The target is a DUF1971 domain-containing protein from Endozoicomonas, possibly a single domain of it.

Target sequence: MNSLPDHVMAYKKTPVFTQGSMPPGLLKTHKTKQGVWGVLSVLEGSVVFCPEQEDAKKIKLSAGDQWVIQPDQEHHLELDGLVSCYVEFYK

Starting nanobody binder, numbered sequentially along the chain: QVQLQESGGGLVQAGGSLRLSCAASGNVRSIDATGWYRQAPGKEREFVAGISRRSSFYADSVKGRFTISRDNAKNTVYLQMNSLKPEDTAVYYCAADLPGEVPAYWGQGTQVTVSS

Computed backbone of the complex, before any changes:
């Protein structure tokens, strides 16, 4: 559930984003391309991962945390102060 | 490619209002979301407000005071800033992203100064 399948391989990594450089598209509802997994890694501070599924709980991620973003999972990020983070994509 | 130009900054008294504009040119058809950010002296840049085709969203510090809107005919996004405080003094930047493209495109910024 919160882990990558064994068969996917990394192919793309975003730049490190901060609260001041987070693209506005990540702060609105979005999802990865079909069949694409993401791993959100928080290097400093914190950010909130917000799944759009009914009754889904928001997940606060702090420095050292990682979170697996499933294919086709609609979500957005919420900023709650300072953060440094990036996403690596797998397929 | 997208180019962004902010305008409408200036000096305003506390409690006053100002409207910023972010005019987009270039490949504007595909812009996914546009946001406003600000950087006060000696501080890191922070998110202020964003707008997509379906929604608008705001930082907590500006909710109820600032309103983001868009005029698609002019390819321009506006930030209406009401009830301004000295703490709102900053250079304001707009940024826009296209689907599947990172990082976002950034404007050069416009100075807003709120005097007491």
């Amino acid at each position: 559930m919160n882990s990558l399948p064994d068969h996917v391989m990394a192919y793309k990594k975003t730049p490190v984003f901060t609260q001041g450089s987070m693209p506005p598209g990540l702060l609105k509802t979005h999802k990865t391309k079909q069949g694409v997994w993401g791993v959100l890694s928080v290097l400093e501070g914190s950010v909130v991962f917000c799944p759009e599924q009914e009754d889904a709980k928001k997940i606060k991620l702090s420095a050292g945390d990682q979170w697996v973003i499933q294919p086709d999972q609609e979500h957005h990020l919420e900023l709650d102060g300072l953060v440094s983070c990036y996403v690596e994509f797998y397929k | 490619q997208v180019q962004l130009q902010e305008s409408g900054g200036g000096l305003v008294q506390a409690g006053g209002s100002l409207r910023l504009s972010c005019a987009a040119s270039g490949n504007v058809r595909s812009i996914d979301a546009t946001g406003w950010y600000r950087q006060a002296p000696g501080k890191e840049r922070e998110f202020v407000a964003g707008i997509s085709r379906r929604s608008s969203f705001y930082a907590d510090s500006v909710k109820g005071r600032f309103t983001i809107s868009r005029d698609n005919a002019k390819n321009t996004v506006y930030l209406q800033m009401n009830s301004l405080k000295p703490e709102d003094t900053a250079v304001y930047y707009c940024a826009a992203d296209l689907p599947g493209e990172v990082p976002a495109y950034w404007g050069q910024g416009t100075q807003v100064t709120v005097s007491s």

All structures and binding effects described here are predicted by computation, and none has been measured.

The first design combines D32E and D97Y, which are predicted to leave the binder holding the target far less tightly. In the starting binder, Asp32 of CDR1 forms a salt bridge with target Lys28, while Asp97 of CDR3 rests against target Pro24 and hydrogen-bonds to the Gly25 backbone. The variant cannot be placed reliably, so its contacts are unknown. Glutamate keeps the charge at a longer reach, and tyrosine may be too bulky for its site. The starting sequence remains the working design.

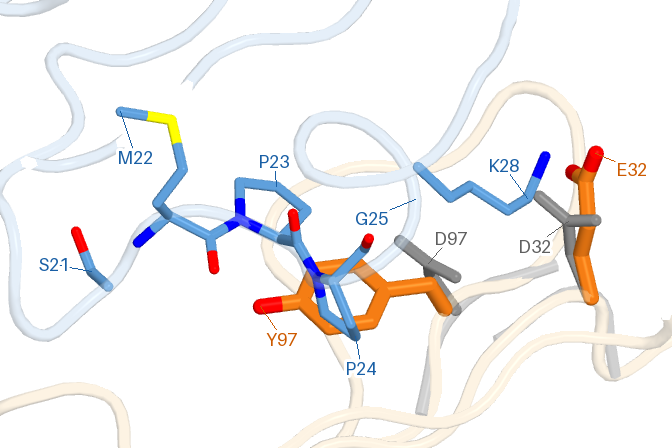
D32E and D97Y overlaid on the earlier pose near target Pro24, Gly25 and Lys28, with old side chains gray, new ones orange and target residues blue. The close-ups each come from a single predicted structure, whose polar contacts are dashed; only those that persist from model to model count as bonds in the text.

The sequence containing V102F and A104V, both in CDR3, is predicted to bind far more tightly. Val102 touched target Pro15 and Phe17; Phe102 gives up Pro15 but spreads across Lys12, Thr14, Phe17 and Phe89. Ala104 only grazed target Pro24, whereas Val104 sits against Pro23. The larger side chains plausibly bury more nonpolar surface, although their contributions cannot be separated. Binder Ala33 loses contact with target Lys28, as does binder Trp106 with target Ser21. Both substitutions enter the working design.

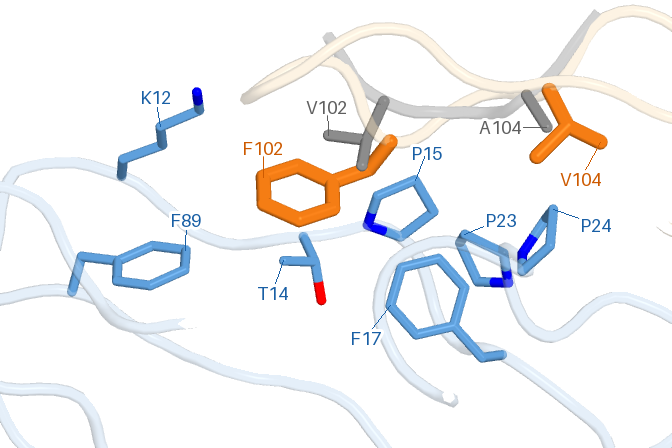
V102F and A104V with target Lys12, Thr14, Phe17, Pro23 and Phe89.

Once T34N and F57L are made, the binder is expected to grip much more loosely than the working design. Thr34 of CDR1 only brushes target Pro24, but Phe57 of CDR2 lies against target Leu27 and Lys28. No dependable pose emerges for the variant. Leucine may cover that surface less well than a flat ring, though Asn34 could also be responsible. Neither substitution is kept.

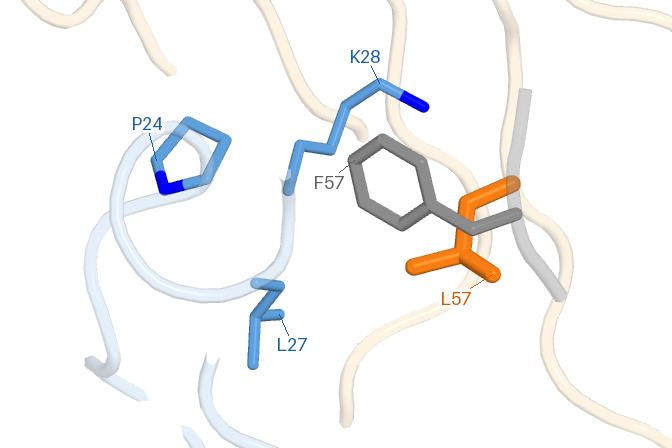
F57L beside target Pro24, Leu27 and Lys28.

With A33F and F102E in the binder, predicted affinity falls sharply. Ala33 of CDR1 sits against target Pro24, where a phenyl ring may not fit. Glu102 puts a charge in place of the ring that meets target Phe17 and Phe89, probably a costly exchange despite the nearby Lys12. The variant's position on the target is uncertain, and the working design stands.

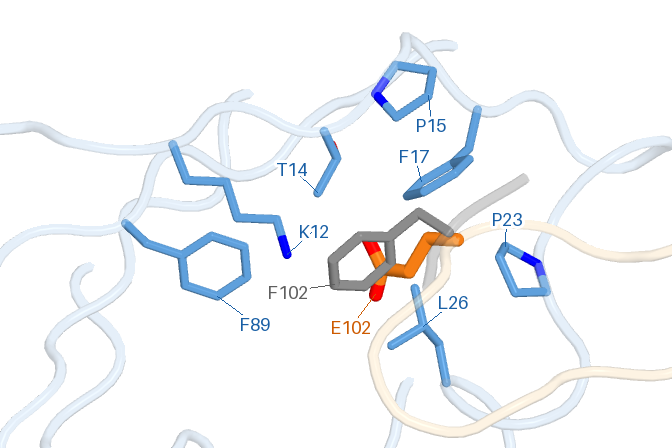
F102E overlaid on the earlier pose among target Lys12, Thr14, Phe17 and Phe89.

T34D and D97P probably leave the binder much more weakly bound, according to the prediction. In the working design, Asp97 contacts target Pro23 and Pro24 and hydrogen-bonds to the Gly25 backbone. Proline has no polar side chain and restricts the loop, while Asp34 brings a charge close to the nonpolar target Pro24. Without a trustworthy pose these explanations are tentative. Both substitutions are dropped.

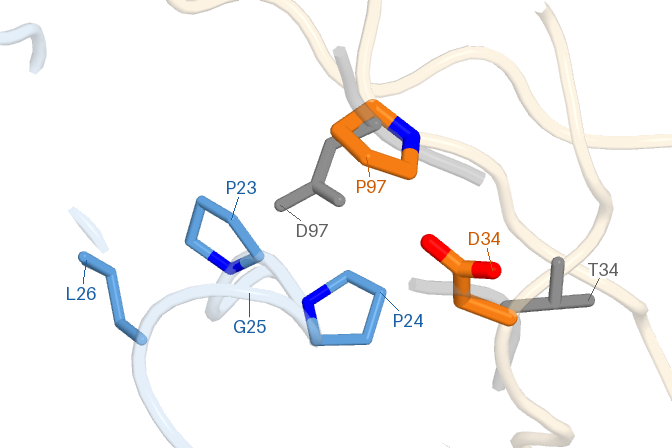
T34D and D97P overlaid on the earlier pose beside target Pro23, Pro24 and Gly25.

The design carrying F57L and V104P is computed to bind far more loosely. Leu57 keeps target Leu27 but no longer reaches Lys28, and the salt bridge from binder Asp32 to that lysine disappears. Pro104 adds target Pro24 to the existing Pro23 contact. Binder Phe102 trades target Lys12 for Pro23 and Leu26, and binder Trp106 regains target Ser21. The added contacts apparently fail to offset the losses at the lysines, and the pair is discarded.

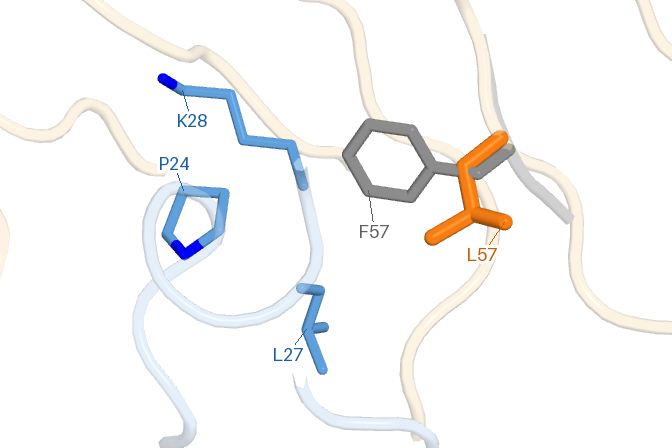
F57L with target Pro24, Leu27 and Lys28.

After F57M and F102I are introduced, the modelled grip is far looser than that of the working design. The pair removes the binder's ring on target Leu27 and Lys28 along with its ring on target Phe17 and Phe89, and no reliable pose results. Both replacements are hydrophobic, which suggests that shape also matters at one or both sites. The phenylalanines stay.

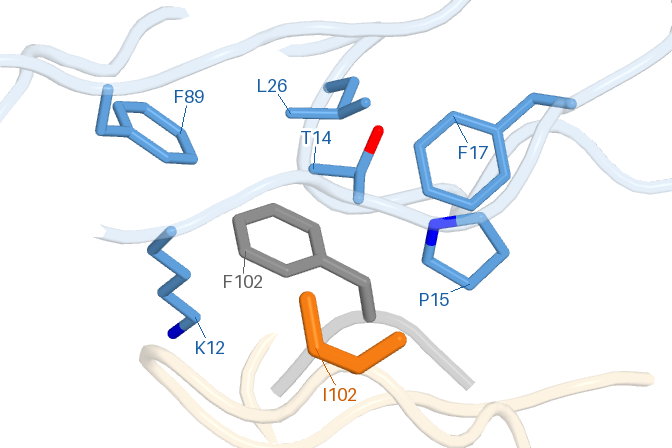
F102I among target Lys12, Thr14, Phe17 and Phe89.

When R54S and F102L are put into the binder, predicted affinity drops steeply. Position 54 in CDR2 has no persistent target contact as either residue. Leu102 retains target Lys12 and Thr14 but loses Phe17 and Phe89, and the backbone of binder Gly100 loses a hydrogen bond to Lys12. Binder Ala33 regains target Lys28. The missing aromatic contacts are a likely cause, and neither substitution is retained.

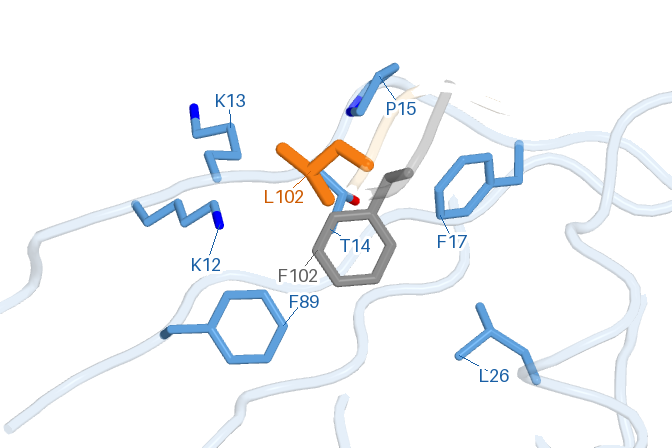
F102L with target Lys12, Thr14, Phe17 and Phe89.

T34S together with F102L is predicted to leave the binder attached far less tightly. Ser34 skims target Pro24 just as threonine did. Leu102 again misses target Phe17 and Phe89, and binder Gly100 again loses its bond to target Lys12, while binder Asp32 and Ala33 gain packing against target Lys28. The same losses with a different partner substitution strengthen the inference that leucine cannot stand in for the ring at 102. The working design is unchanged.

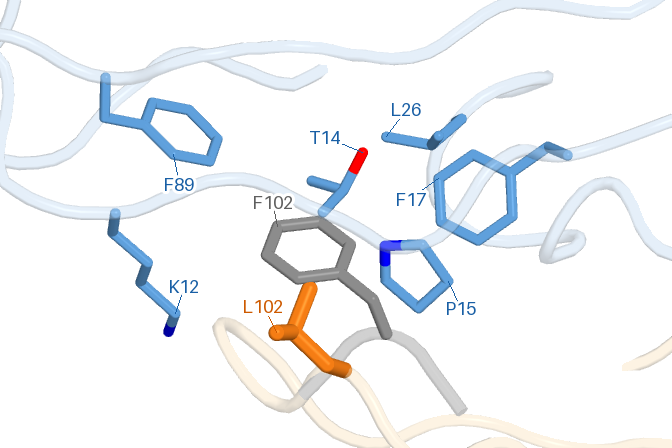
F102L near target Lys12, Phe17, Leu26 and Phe89.

The sequence containing D97N and P103E, both in CDR3, is predicted to bind more tightly. Asn97 preserves the contacts with target Pro23 and Pro24 and the hydrogen bond to the Gly25 backbone. Position 103 has no lasting target contact before or after, so the contacts do not explain the gain. A neutral amide may be easier to bury than a carboxylate, or removing the proline may relax the loop. Both substitutions are carried forward in the working design.

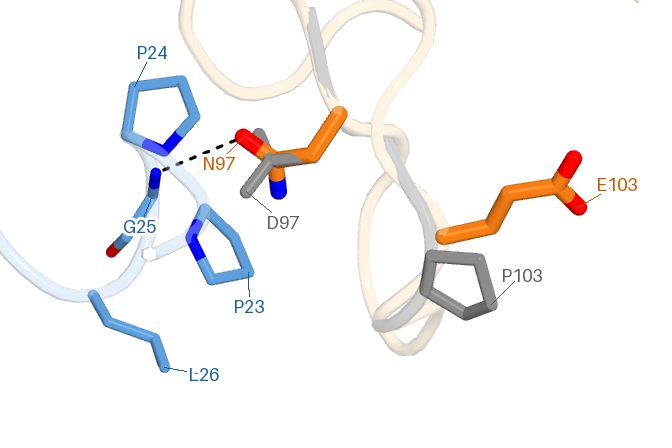
D97N and P103E with target Pro23, Pro24, Gly25 and Leu26.

Once S52Y and V104P are made, the binder is expected to hold on far more loosely than the working design. Ser52 of CDR2 lies against target Lys28, and Val104 against target Pro23. Tyrosine may crowd the lysine and proline may reshape CDR3, but the pose is too uncertain to tell. Neither is adopted.

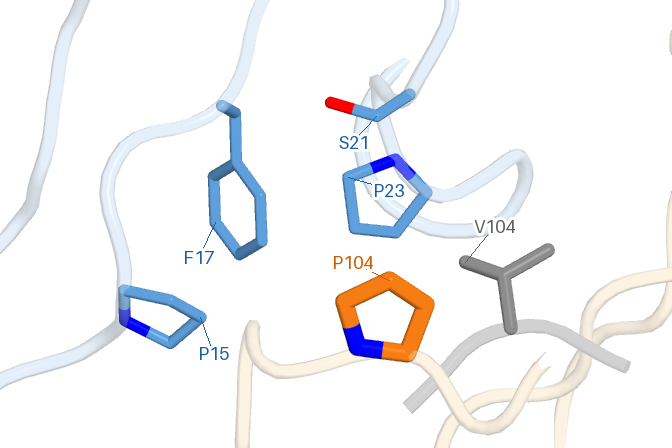
V104P near target Phe17, Ser21 and Pro23.

With A33K and A95F introduced, computed affinity falls by a wide margin. Ala33 contacts target Pro24, and Ala95, at the base of CDR3, lightly touches the same residue. The variant has no credible placement. Long or bulky side chains may take up the room that Pro24 needs, and Lys33 could also repel target Lys28. Both alanines remain.

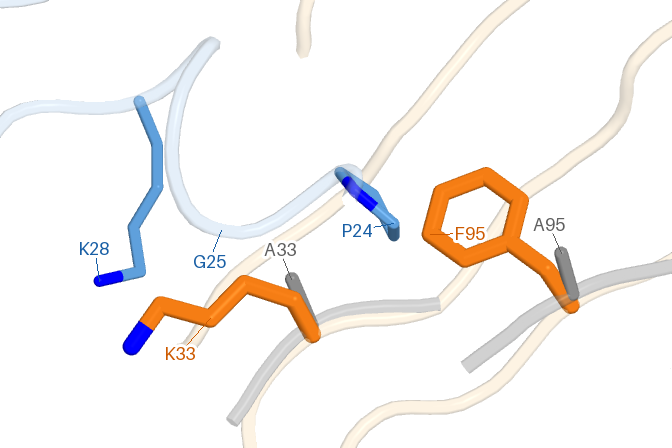
A33K and A95F overlaid on the earlier pose around target Pro24, Gly25 and Lys28.

S55Q and F57P, both in CDR2, probably leave the binder bound less tightly in the model. Ser55 only grazed target Lys28, whereas Gln55 rests against Lys28 and Thr29 and hydrogen-bonds to both the backbone and side chain of Thr29. Pro57 keeps target Leu27 but loses Lys28. The decline is milder than with the earlier replacements of Phe57, so glutamine may partly compensate, but its effect is not isolated. The pair is set aside.

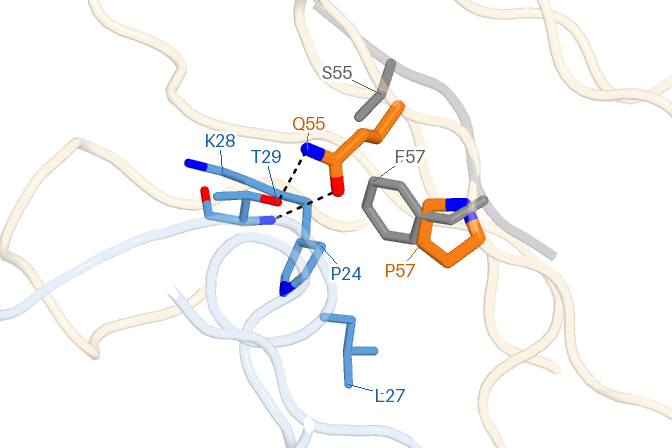
S55Q and F57P with target Leu27, Lys28 and Thr29.

The design containing F57L and V104I is predicted to bind much more loosely. Ile104 keeps target Pro23 and additionally reaches Ser21, while Leu57 once more holds target Leu27 without Lys28. Every design containing F57L so far has fared poorly, which points to the lost ring as a likely cause. The working design stays as it is.

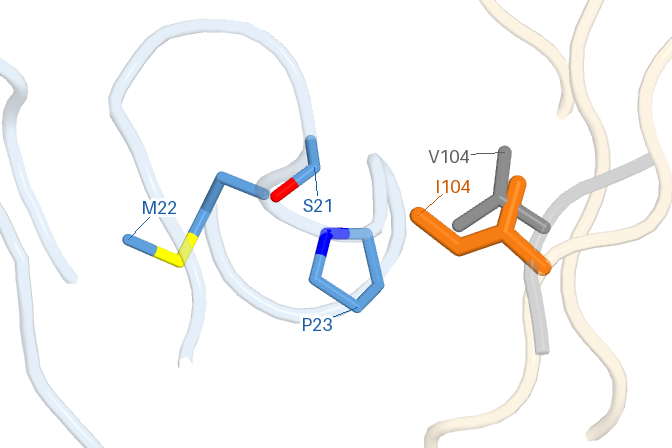
V104I beside target Ser21, Met22 and Pro23.

After S52N and N97Y are made, the predicted grip is much weaker than that of the working design. Asn52 makes only glancing contact with target Lys28, where serine sat closely. Tyr97 lies against target Pro23, Pro24 and Gly25 but lacks the backbone hydrogen bond. Binder Asp32 also loses its salt bridge to target Lys28, framework Phe47 loses target Leu79, and binder Phe102 loses target Phe17. Such scattered losses suggest that the larger side chains shift the binder on the target. Neither is kept.

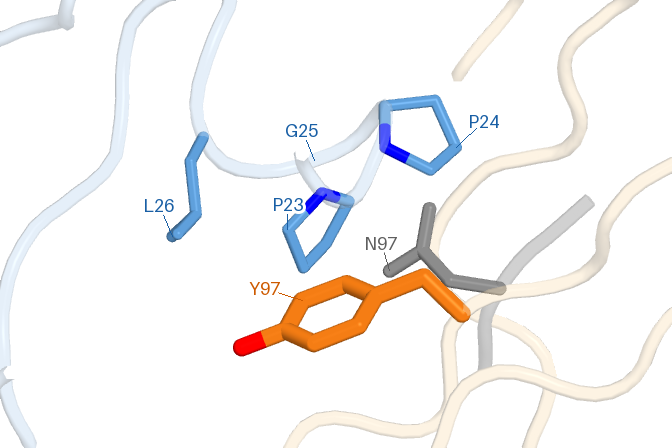
N97Y with target Pro23, Pro24, Gly25 and Leu26.

When G35L and N97K are put into the binder, expected affinity falls greatly, and the binder adopts a different pose. Gly35 of CDR1 lay at the edge of target Pro24, whereas Leu35 brushes target Gly64. Lys97 forms a salt bridge with target Asp65 in place of the contacts with Pro23, Pro24 and Gly25. The added bulk plausibly excludes the binder from its original site, and both substitutions are discarded.

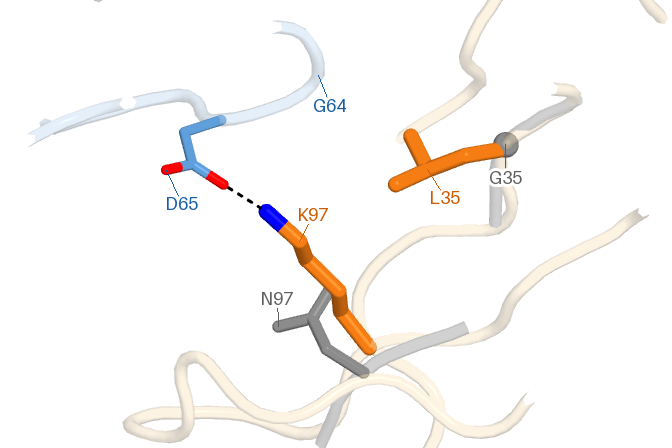
G35L and N97K near target Gly64 and Asp65, with the old binder overlaid on the new pose.

The best design overall carries D97N, V102F, P103E and A104V. It is predicted to bind far more tightly than the starting nanobody, with a confidently modelled interface.

Final sequence: QVQLQESGGGLVQAGGSLRLSCAASGNVRSIDATGWYRQAPGKEREFVAGISRRSSFYADSVKGRFTISRDNAKNTVYLQMNSLKPEDTAVYYCAANLPGEFEVYWGQGTQVTVSS

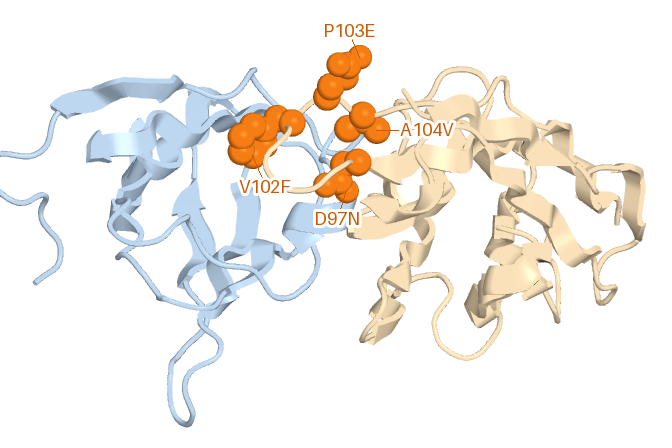
The final complex, with the target pale blue, the binder pale orange and side chains that differ from the start shown as orange spheres.

The predictions favor a binder that follows the target from Gly20 to Lys28 and also covers the neighboring aromatic patch. Binder position 102 is best served by phenylalanine, against target Thr14, Phe17 and Phe89. Position 57 favors another phenylalanine across target Leu27 and Lys28, with binder Asp32 pairing with the lysine and a small Ser52 beside it. Position 97 suits a compact polar residue that hydrogen-bonds to the target Gly25 backbone, with asparagine in the best design alongside Glu103. Valine at 104 supplies a modest nonpolar contact with target Pro23. In the framework, which was not varied, Tyr37 and Arg45 hydrogen-bond to the backbone of target Met22 and Gly20 respectively, and Phe47 covers target Leu27 and Leu79.

The predictions disfavor replacing either ring at 57 or 102 with an aliphatic side chain, placing a charge at 102, enlarging Ser52, and adding bulk around target Pro24 at binder positions 33, 35, 95 or 97. Because all substitutions were made in pairs, these preferences are inferences, best supported where the same substitution recurs with different partners, as F57L and F102L do.